# Substitutions in a minibinder against RPC8

The target is DNA-directed RNA polymerase III subunit RPC8 from Nematocida.

Target sequence: MFIETVQTERLQISPSEKDIDAAILSTLQKRVPGKIVNGIGISLFPVRIKTVTDVEIHEGLLYPLVCYKLIIYQAIPGEILVCTVEKQDSTGILLAHPLLPSLFVPASQLPSSSELTAVSGRMGSTVDIWGWKYNECILYVRMGELCKVSVVSTNHSKIYATINGPGLGPISWW

Starting binder sequence: FSNIEKIRGYSDEENEEIANIIAAHYPGVDLESASDAARLYEAVAEKFPMIGFPPFFQYAEAVYEEIKRRQ

A model of the two together, with the target as the first chain:
């Protein structure tokens, strides 16, 4: 869920910048994306500077107090996400999403009759992948594939998900 | 929109498709409105589900500025 909020931070700005407002915005655009906000979400991008106050000067640098509007993203239980399979082992599947920290599908959240299978990787390496026995076929979870998940719960920036449900799992299954 | 800085990791054709989606929402979507920007992001992400929000937003700003410049 996308959430609009306001943050206030004291920044450090070089006085060599001709346009202080542009320097502040540039600094926010580097600092804000990816930050965890009080365990409720992840900062996506600063949208607008609201106020710049209390500019302090110390050792030739500027330290403005900046109030700005930003967008955050929060994973909500039941939400459907498209992720990339990053890693898998006997404990489950680790997934990546562009807006969130890594998501985890525990082995208990895989379809029933799923089994971990060793397959050949690059140049004689062996990797373990999950396979779902469906009818007389095995549908594999392959590394790097797009995978639909449903959010189950969140805990201290850790997101637990499931692929046990209709239309969930690798896009290639459906 | 070939003269706009491309999003890294996407081909010229993909960048053009993203720009066309964004342009179709101009001027009805206000990029300074977080709810409008999120709606536009979701429209792009429907076709490009792994796009990050910062590169999307900066590219959308560039597309909007190019449209304004041509008018």
């Amino acid at each position: 869920m996308f959430i609009e909020t306001v943050q206030t931070e004291r920044l450090q700005i070089s006085p060599s910048e001709k346009d202080i407002d542009a320097a502040i915005l540039s600094t926010l655009q580097k600092r804000v994306p990816g930050k965890i906000v009080n365990g409720i979400g992840i900062s996506l991008f600063p949208v607008r500077i609201k106020t710049v106050t209390d500019v302090e000067i110390h050792e030739g640098l500027l330290y403005p107090l900046v109030c700005y509007k930003l967008i955050i993203y929060q994973a909500i239980p039941g939400e459907i996400l498209v992720c990339t399979v990053e890693k898998q082992d006997s404990t489950g599947i680790l997934l990546a999403h562009p807006l969130l920290p890594s998501l985890f599908v525990p082995a208990s959240q895989l379809p029933s009759s799923s089994e971990l299978t060793a397959v050949s990787g690059r140049m004689g390496s062996t990797v373990d992948i999950w396979g779902w026995k469906y009818n007389e076929c095995i549908l594999y979870v392959r590394m790097g594939e797009l995978c639909k998940v449903s959010v189950v719960s969140t805990n201290h920036s850790k997101i637990y998900a499931t692929i046990n449900g209709p239309g969930l799992g690798p896009i290639s299954w459906w | 929109f070939s003269n706009i800085e491309k999003i890294r990791g996407y081909s010229d054709e993909e960048n053009e498709e993203i720009a066309n989606i964004i342009a179709a929402h101009y001027p009805g979507v206000d990029l300074e409105s977080a709810s409008d920007a999120a709606r536009l992001y979701e429209a792009v992400a429907e076709k490009f589900p792994m796009i990050g929000f910062p590169p999307f937003f900066q590219y959308a700003e560039a597309v909007y500025e190019e449209i304004k410049r041509r008018q």

Each effect reported here rests on an interface score from a predicted structure, so structures and outcomes alike are computed, not measured.

## The binder's loop and the start of helix 3

What does valine in place of binder Gly52 do? The mutant scores far below the starting design. This loop glycine only grazes target Pro98, and with valine the binder cannot be placed confidently. The loop may need a backbone shape that glycine adopts more easily.

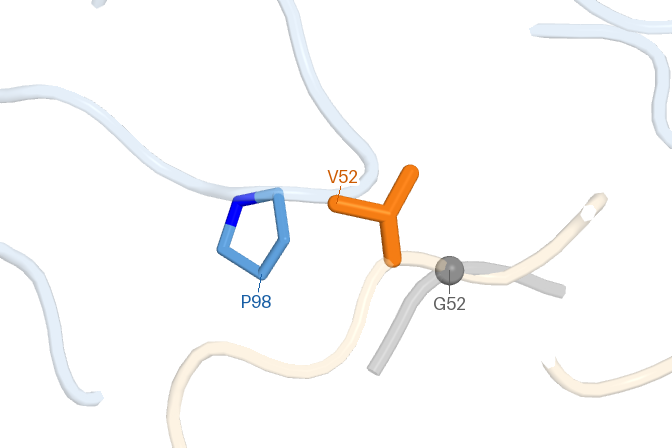
Valine in place of Gly52 near target Pro98, with the old residue gray, the new one orange and the target blue. Here and below, any dashes link polar atoms that lie close in one sampled model; a bond that most other predictions lack is treated as absent in the text.

How does leucine fare in place of binder Phe53? Predicted binding is much weaker. From helix 3, the phenylalanine rests against target Phe2, Leu44, Phe45 and Ile71, whereas the mutant has no reliable pose. Leucine is also hydrophobic, but probably fits this patch less well.

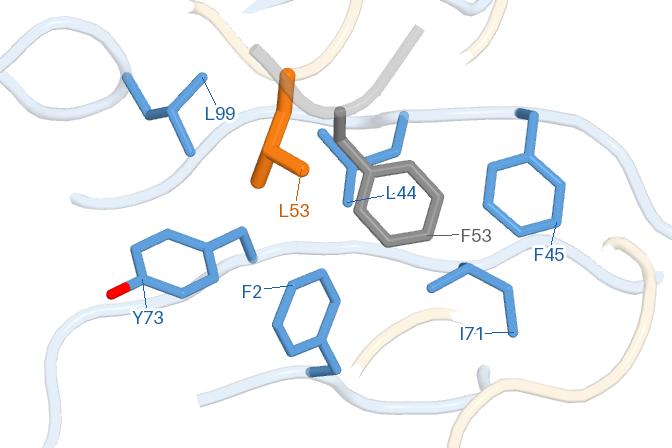
Leucine in place of Phe53, among target Phe2, Leu44, Phe45 and Ile71.

What follows from arginine in place of binder Pro49? The mutant is far inferior by the score. The proline makes only light contact with target Pro98 and Leu146, yet arginine leaves the binding mode uncertain. Proline's rigid ring may help shape the loop.

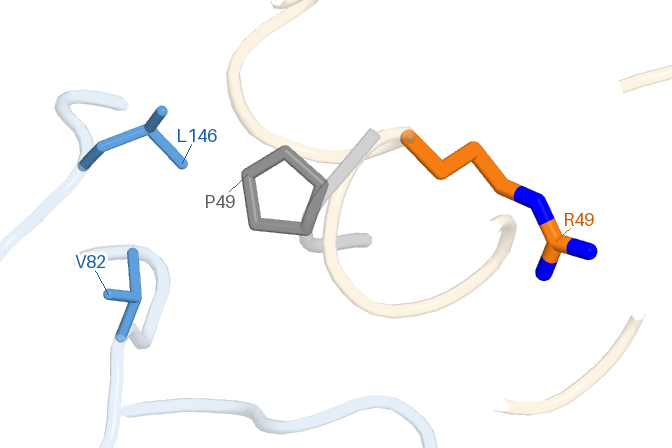
Arginine in place of Pro49, overlaid on the earlier pose near target Val82 and Leu146.

And leucine in place of binder Ile51? The score is essentially unchanged. Both loop residues just brush target Pro98, which may explain the tolerance, and binder Glu32 gains packing against target Arg48 without evident benefit. The starting sequence remains the working design.

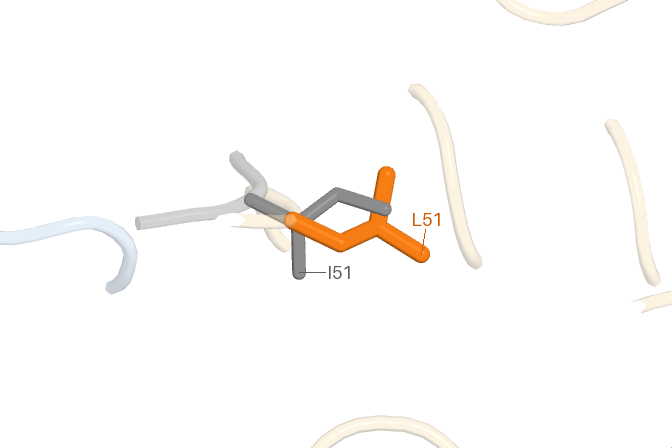
Leucine in place of Ile51, with no target residue near enough to draw.

## The face toward target Phe2, Phe45 and Leu99

What happens with histidine in place of binder Glu42? Predicted binding is stronger, and this mutant becomes the working design. The helix 2 glutamate lies against target Phe2, which histidine scarcely reaches. Binder Tyr41 also loses its packing with target Phe2, as does binder Phe53 with target Ile71. These contacts do not explain the gain, though removing a negative charge beside a hydrophobic surface may help.

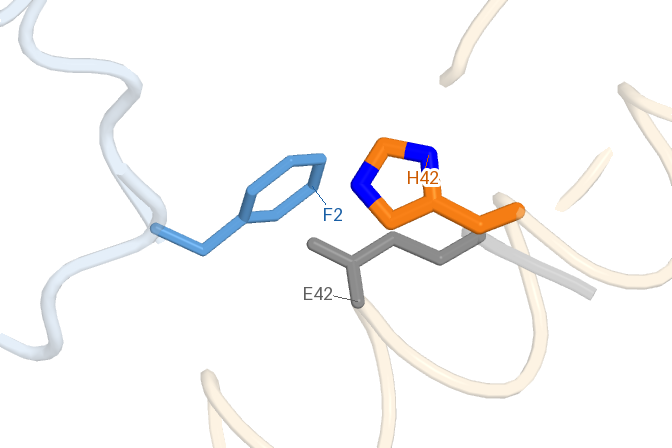
Histidine in place of Glu42, beside target Phe2.

With His42 carried forward, how does leucine in place of binder Phe53 fare? It scores far below the working design. The ring here meets target Phe2, Leu44, Phe45 and Leu99, and leucine again gives no dependable placement. The preference for phenylalanine holds in both backgrounds.

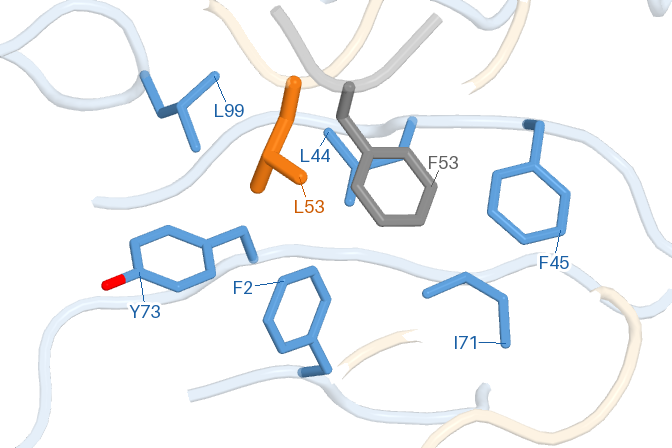
Leucine in place of Phe53, among target Phe2, Leu44, Phe45 and Leu99.

What about valine in place of binder Met50? This substitution is predicted to weaken binding greatly. The methionine skims target Thr84 and Pro98, while the mutant's pose is uncertain. Such light contacts explain little, but a short, branched side chain may distort the loop.

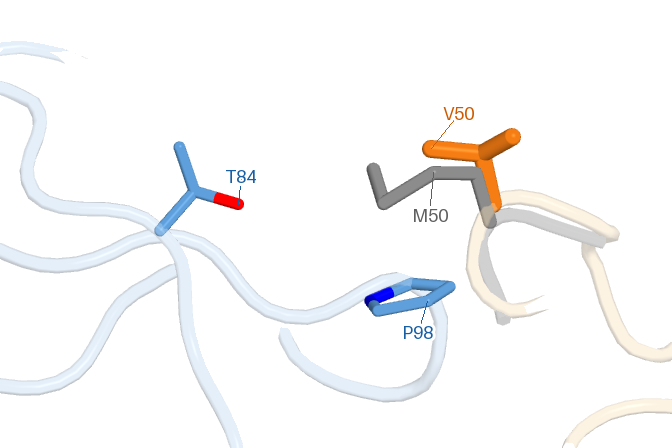
Valine in place of Met50, overlaid on the earlier pose near target Thr84 and Pro98.

What comes of phenylalanine in place of binder Gln58? The mutant is far inferior by the score. The helix 3 glutamine leans on target Phe45, and no confident complex emerges once it is replaced. A rigid ring may fit poorly here, or the polar amide may be needed.

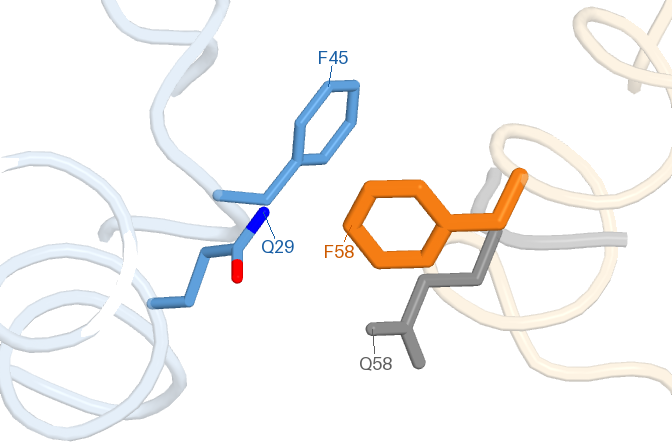
Phenylalanine in place of Gln58, near target Gln29 and Phe45.

How does the binder respond to phenylalanine in place of its Tyr41? Predicted binding is much weaker. The helix 2 tyrosine sits against target Leu99, whereas the mutant cannot be positioned reliably. Only the hydroxyl is removed, so that group appears important, though the contacts do not show why.

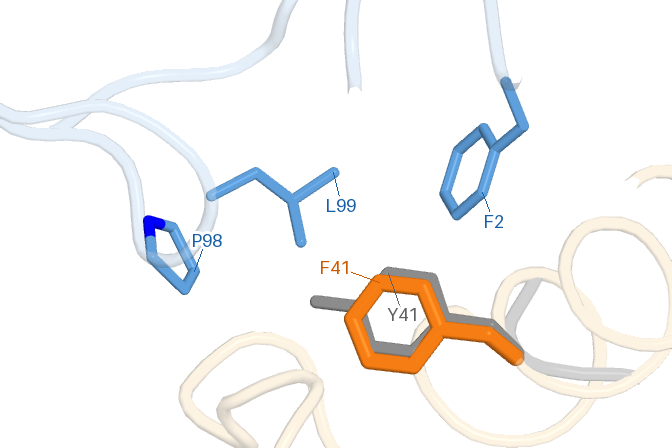
Phenylalanine in place of Tyr41, overlaid on the earlier pose near target Phe2, Pro98 and Leu99.

What does glutamine in place of binder Phe53 do? It scores far below the working design. Glutamine still contacts target Leu44 and Leu99 and adds a hydrogen bond to the Leu44 backbone, but gives up target Phe2 and Phe45. Binder Tyr41 and Phe57 gain contact with target Phe2. Meanwhile, binder Glu32 loses its backbone hydrogen bond to target Lys69, and binder Pro54 loses target Pro33 and Phe45. The new contacts apparently cannot make up for the lost aromatic packing and the disruption around it.

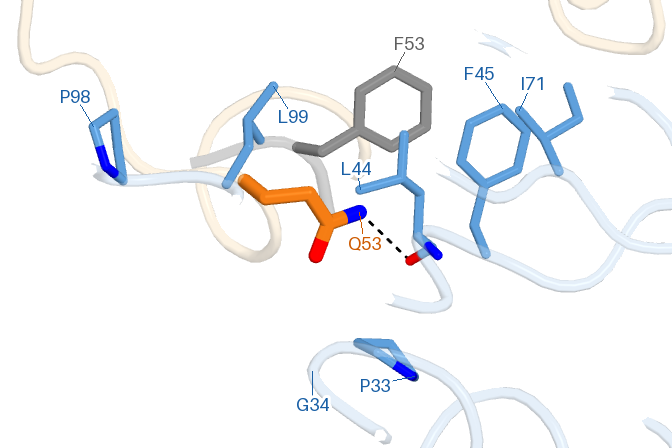
Glutamine in place of Phe53, among target Pro33, Leu44, Phe45 and Leu99.

And arginine in place of binder Tyr41? The substitution is predicted to weaken binding sharply. Tyrosine's contact with target Leu99 gives way to an uncertain pose. A flexible, charged side chain is probably a poor partner for that leucine.

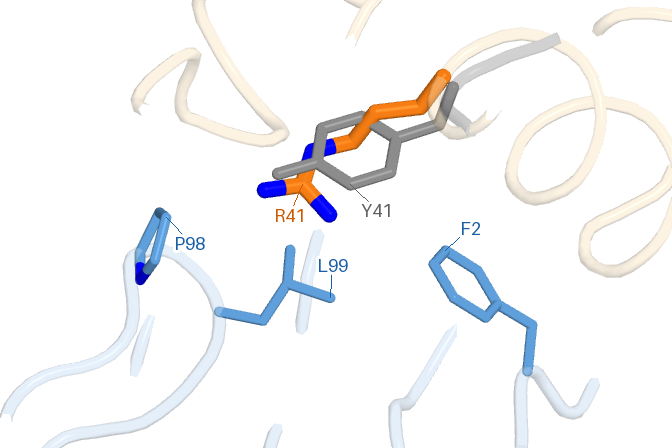
Arginine in place of Tyr41, overlaid on the earlier pose near target Phe2, Pro98 and Leu99.

## The side toward target Val47 and Arg48

What is the effect of phenylalanine in place of binder Glu32? Predicted binding is far weaker. This loop glutamate lies along target Arg48, forms a salt bridge with it, and makes a backbone hydrogen bond to target Lys69. The mutant has no trustworthy placement, plausibly because phenylalanine cannot supply the complementary charge.

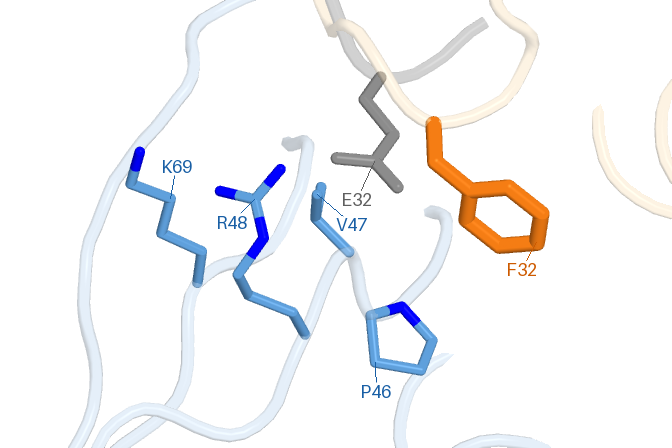
Phenylalanine in place of Glu32, near target Val47, Arg48 and Lys69.

How does isoleucine fare in place of binder Phe57? It is far inferior by the score. The helix 3 ring covers target Phe45 and Val47, while isoleucine leaves the complex poorly defined. The shorter, branched side chain may be unable to span both.

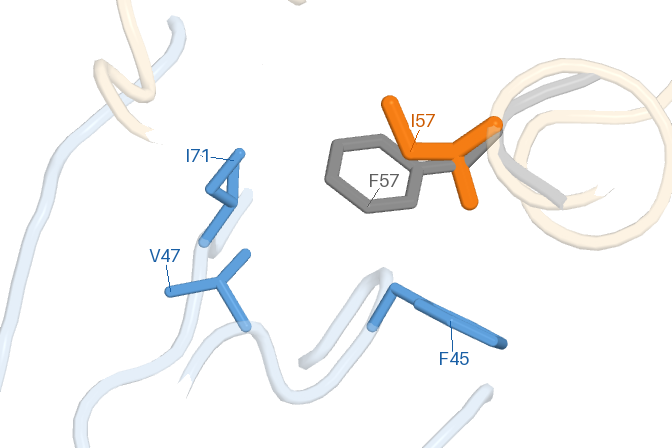
Isoleucine in place of Phe57, overlaid on the earlier pose near target Phe45, Val47 and Ile71.

What about tyrosine in place of binder Phe57? The mutant scores above the working design and takes over that role, keeping His42. Tyrosine contacts target Phe45 and Val47 just as phenylalanine does. Keeping the ring probably preserves the fit, but the contacts do not explain the hydroxyl's advantage.

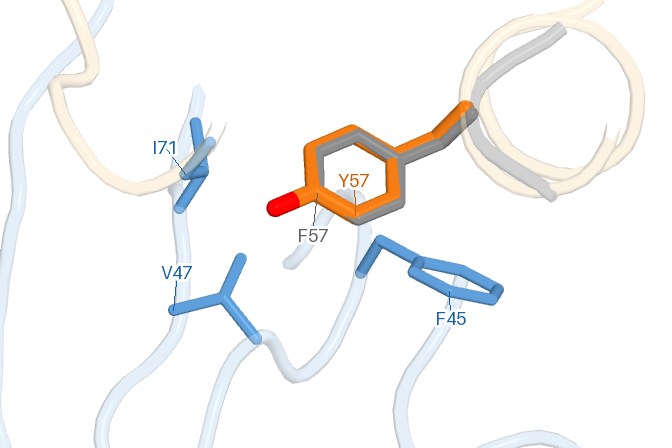
Tyrosine in place of Phe57, near target Phe45, Val47 and Ile71.

## The contact faces of binder helices 2 and 3

What happens with valine in place of binder Tyr41? Predicted binding is much weaker than for the new working design. Tyrosine reaches target Leu99, whereas valine yields no confident arrangement. Together with phenylalanine and arginine, this suggests a need for the whole side chain, hydroxyl included.

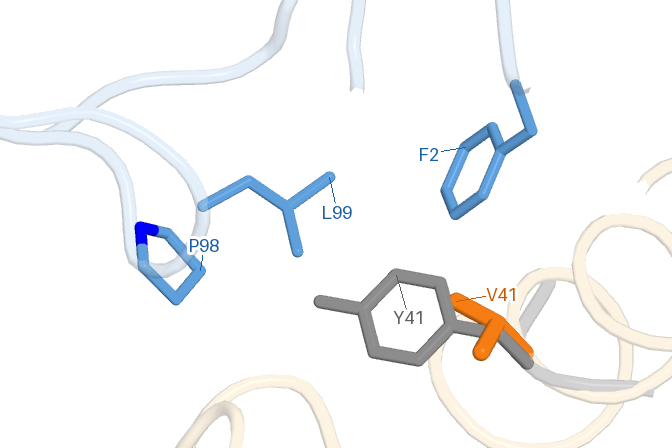
Valine in place of Tyr41, overlaid on the earlier pose near target Phe2, Pro98 and Leu99.

What does tryptophan in place of binder Phe53 do? It scores far below the working design. Phenylalanine nestles among target Phe2, Leu44, Phe45 and Leu99, but the larger ring leaves the binder's position uncertain. Given the leucine and glutamine results, the site seems to select for size and shape as well as hydrophobicity.

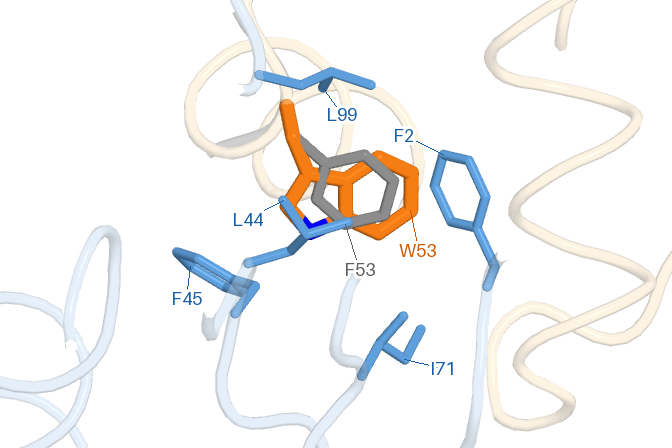
Tryptophan in place of Phe53, overlaid on the earlier pose among target Phe2, Leu44, Phe45 and Leu99.

And alanine in place of binder Pro54? This substitution is predicted to weaken binding greatly. The proline presses against target Pro33 and Phe45, while the mutant lacks a reliable pose. Proline's ring may both supply packing surface and steady the first turn of helix 3.

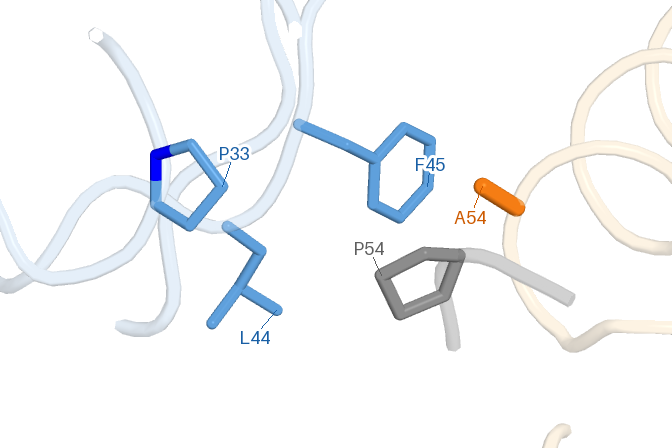
Alanine in place of Pro54, near target Pro33, Leu44 and Phe45.

What follows from proline in place of binder His42? The mutant is far inferior by the score. Histidine only grazes target Phe2, yet with proline no confident complex is predicted. Unlike glutamate or histidine, proline lacks a backbone amide hydrogen and probably disrupts helix 2.

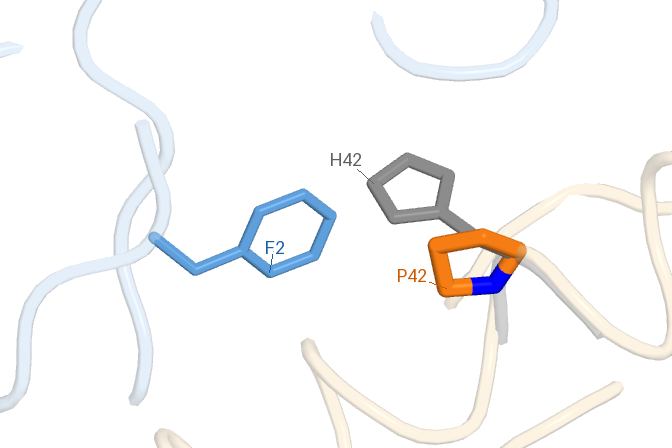
Proline in place of His42, overlaid on the earlier pose beside target Phe2.

## The whole interface

The best design overall carries histidine in place of Glu42 and tyrosine in place of Phe57. It is far superior to the start by the score, and its interface is predicted with confidence.

Final binder sequence: FSNIEKIRGYSDEENEEIANIIAAHYPGVDLESASDAARLYHAVAEKFPMIGFPPFYQYAEAVYEEIKRRQ

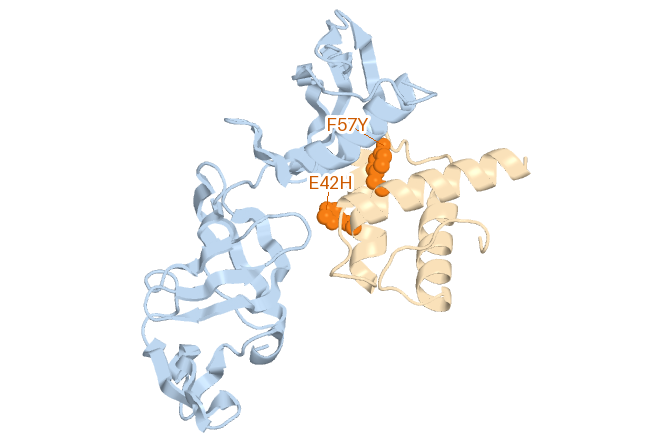
The final complex, with the target pale blue, the binder pale orange and the side chains that differ from the start as orange spheres.

The predictions favor a binder that covers the target's hydrophobic strand surface with closely fitting rings. Binder position 53 calls for phenylalanine against target Phe2, Leu44, Phe45 and Leu99, and position 54 for proline against target Pro33 and Phe45. Position 57 suits an aromatic ring, preferably tyrosine, over target Phe45 and Val47, and position 41 suits tyrosine beside target Leu99.

Polar contacts border this patch. Binder Glu32 pairs with target Arg48, and binder Gln58 hydrogen bonds to target Gln29. Binder Ala34 and Ala38, neither of them varied, lie against target Phe2, with Ala34 adding a backbone hydrogen bond to target Glu4.

Elsewhere in the binder, the predictions favor histidine at 42 and keeping Pro49, Met50 and Gly52, while position 51 accepts isoleucine or leucine. They argue against resizing the ring at 53, removing the hydroxyl at 41, putting phenylalanine at the polar positions 32 and 58, or placing proline at 42 in helix 2.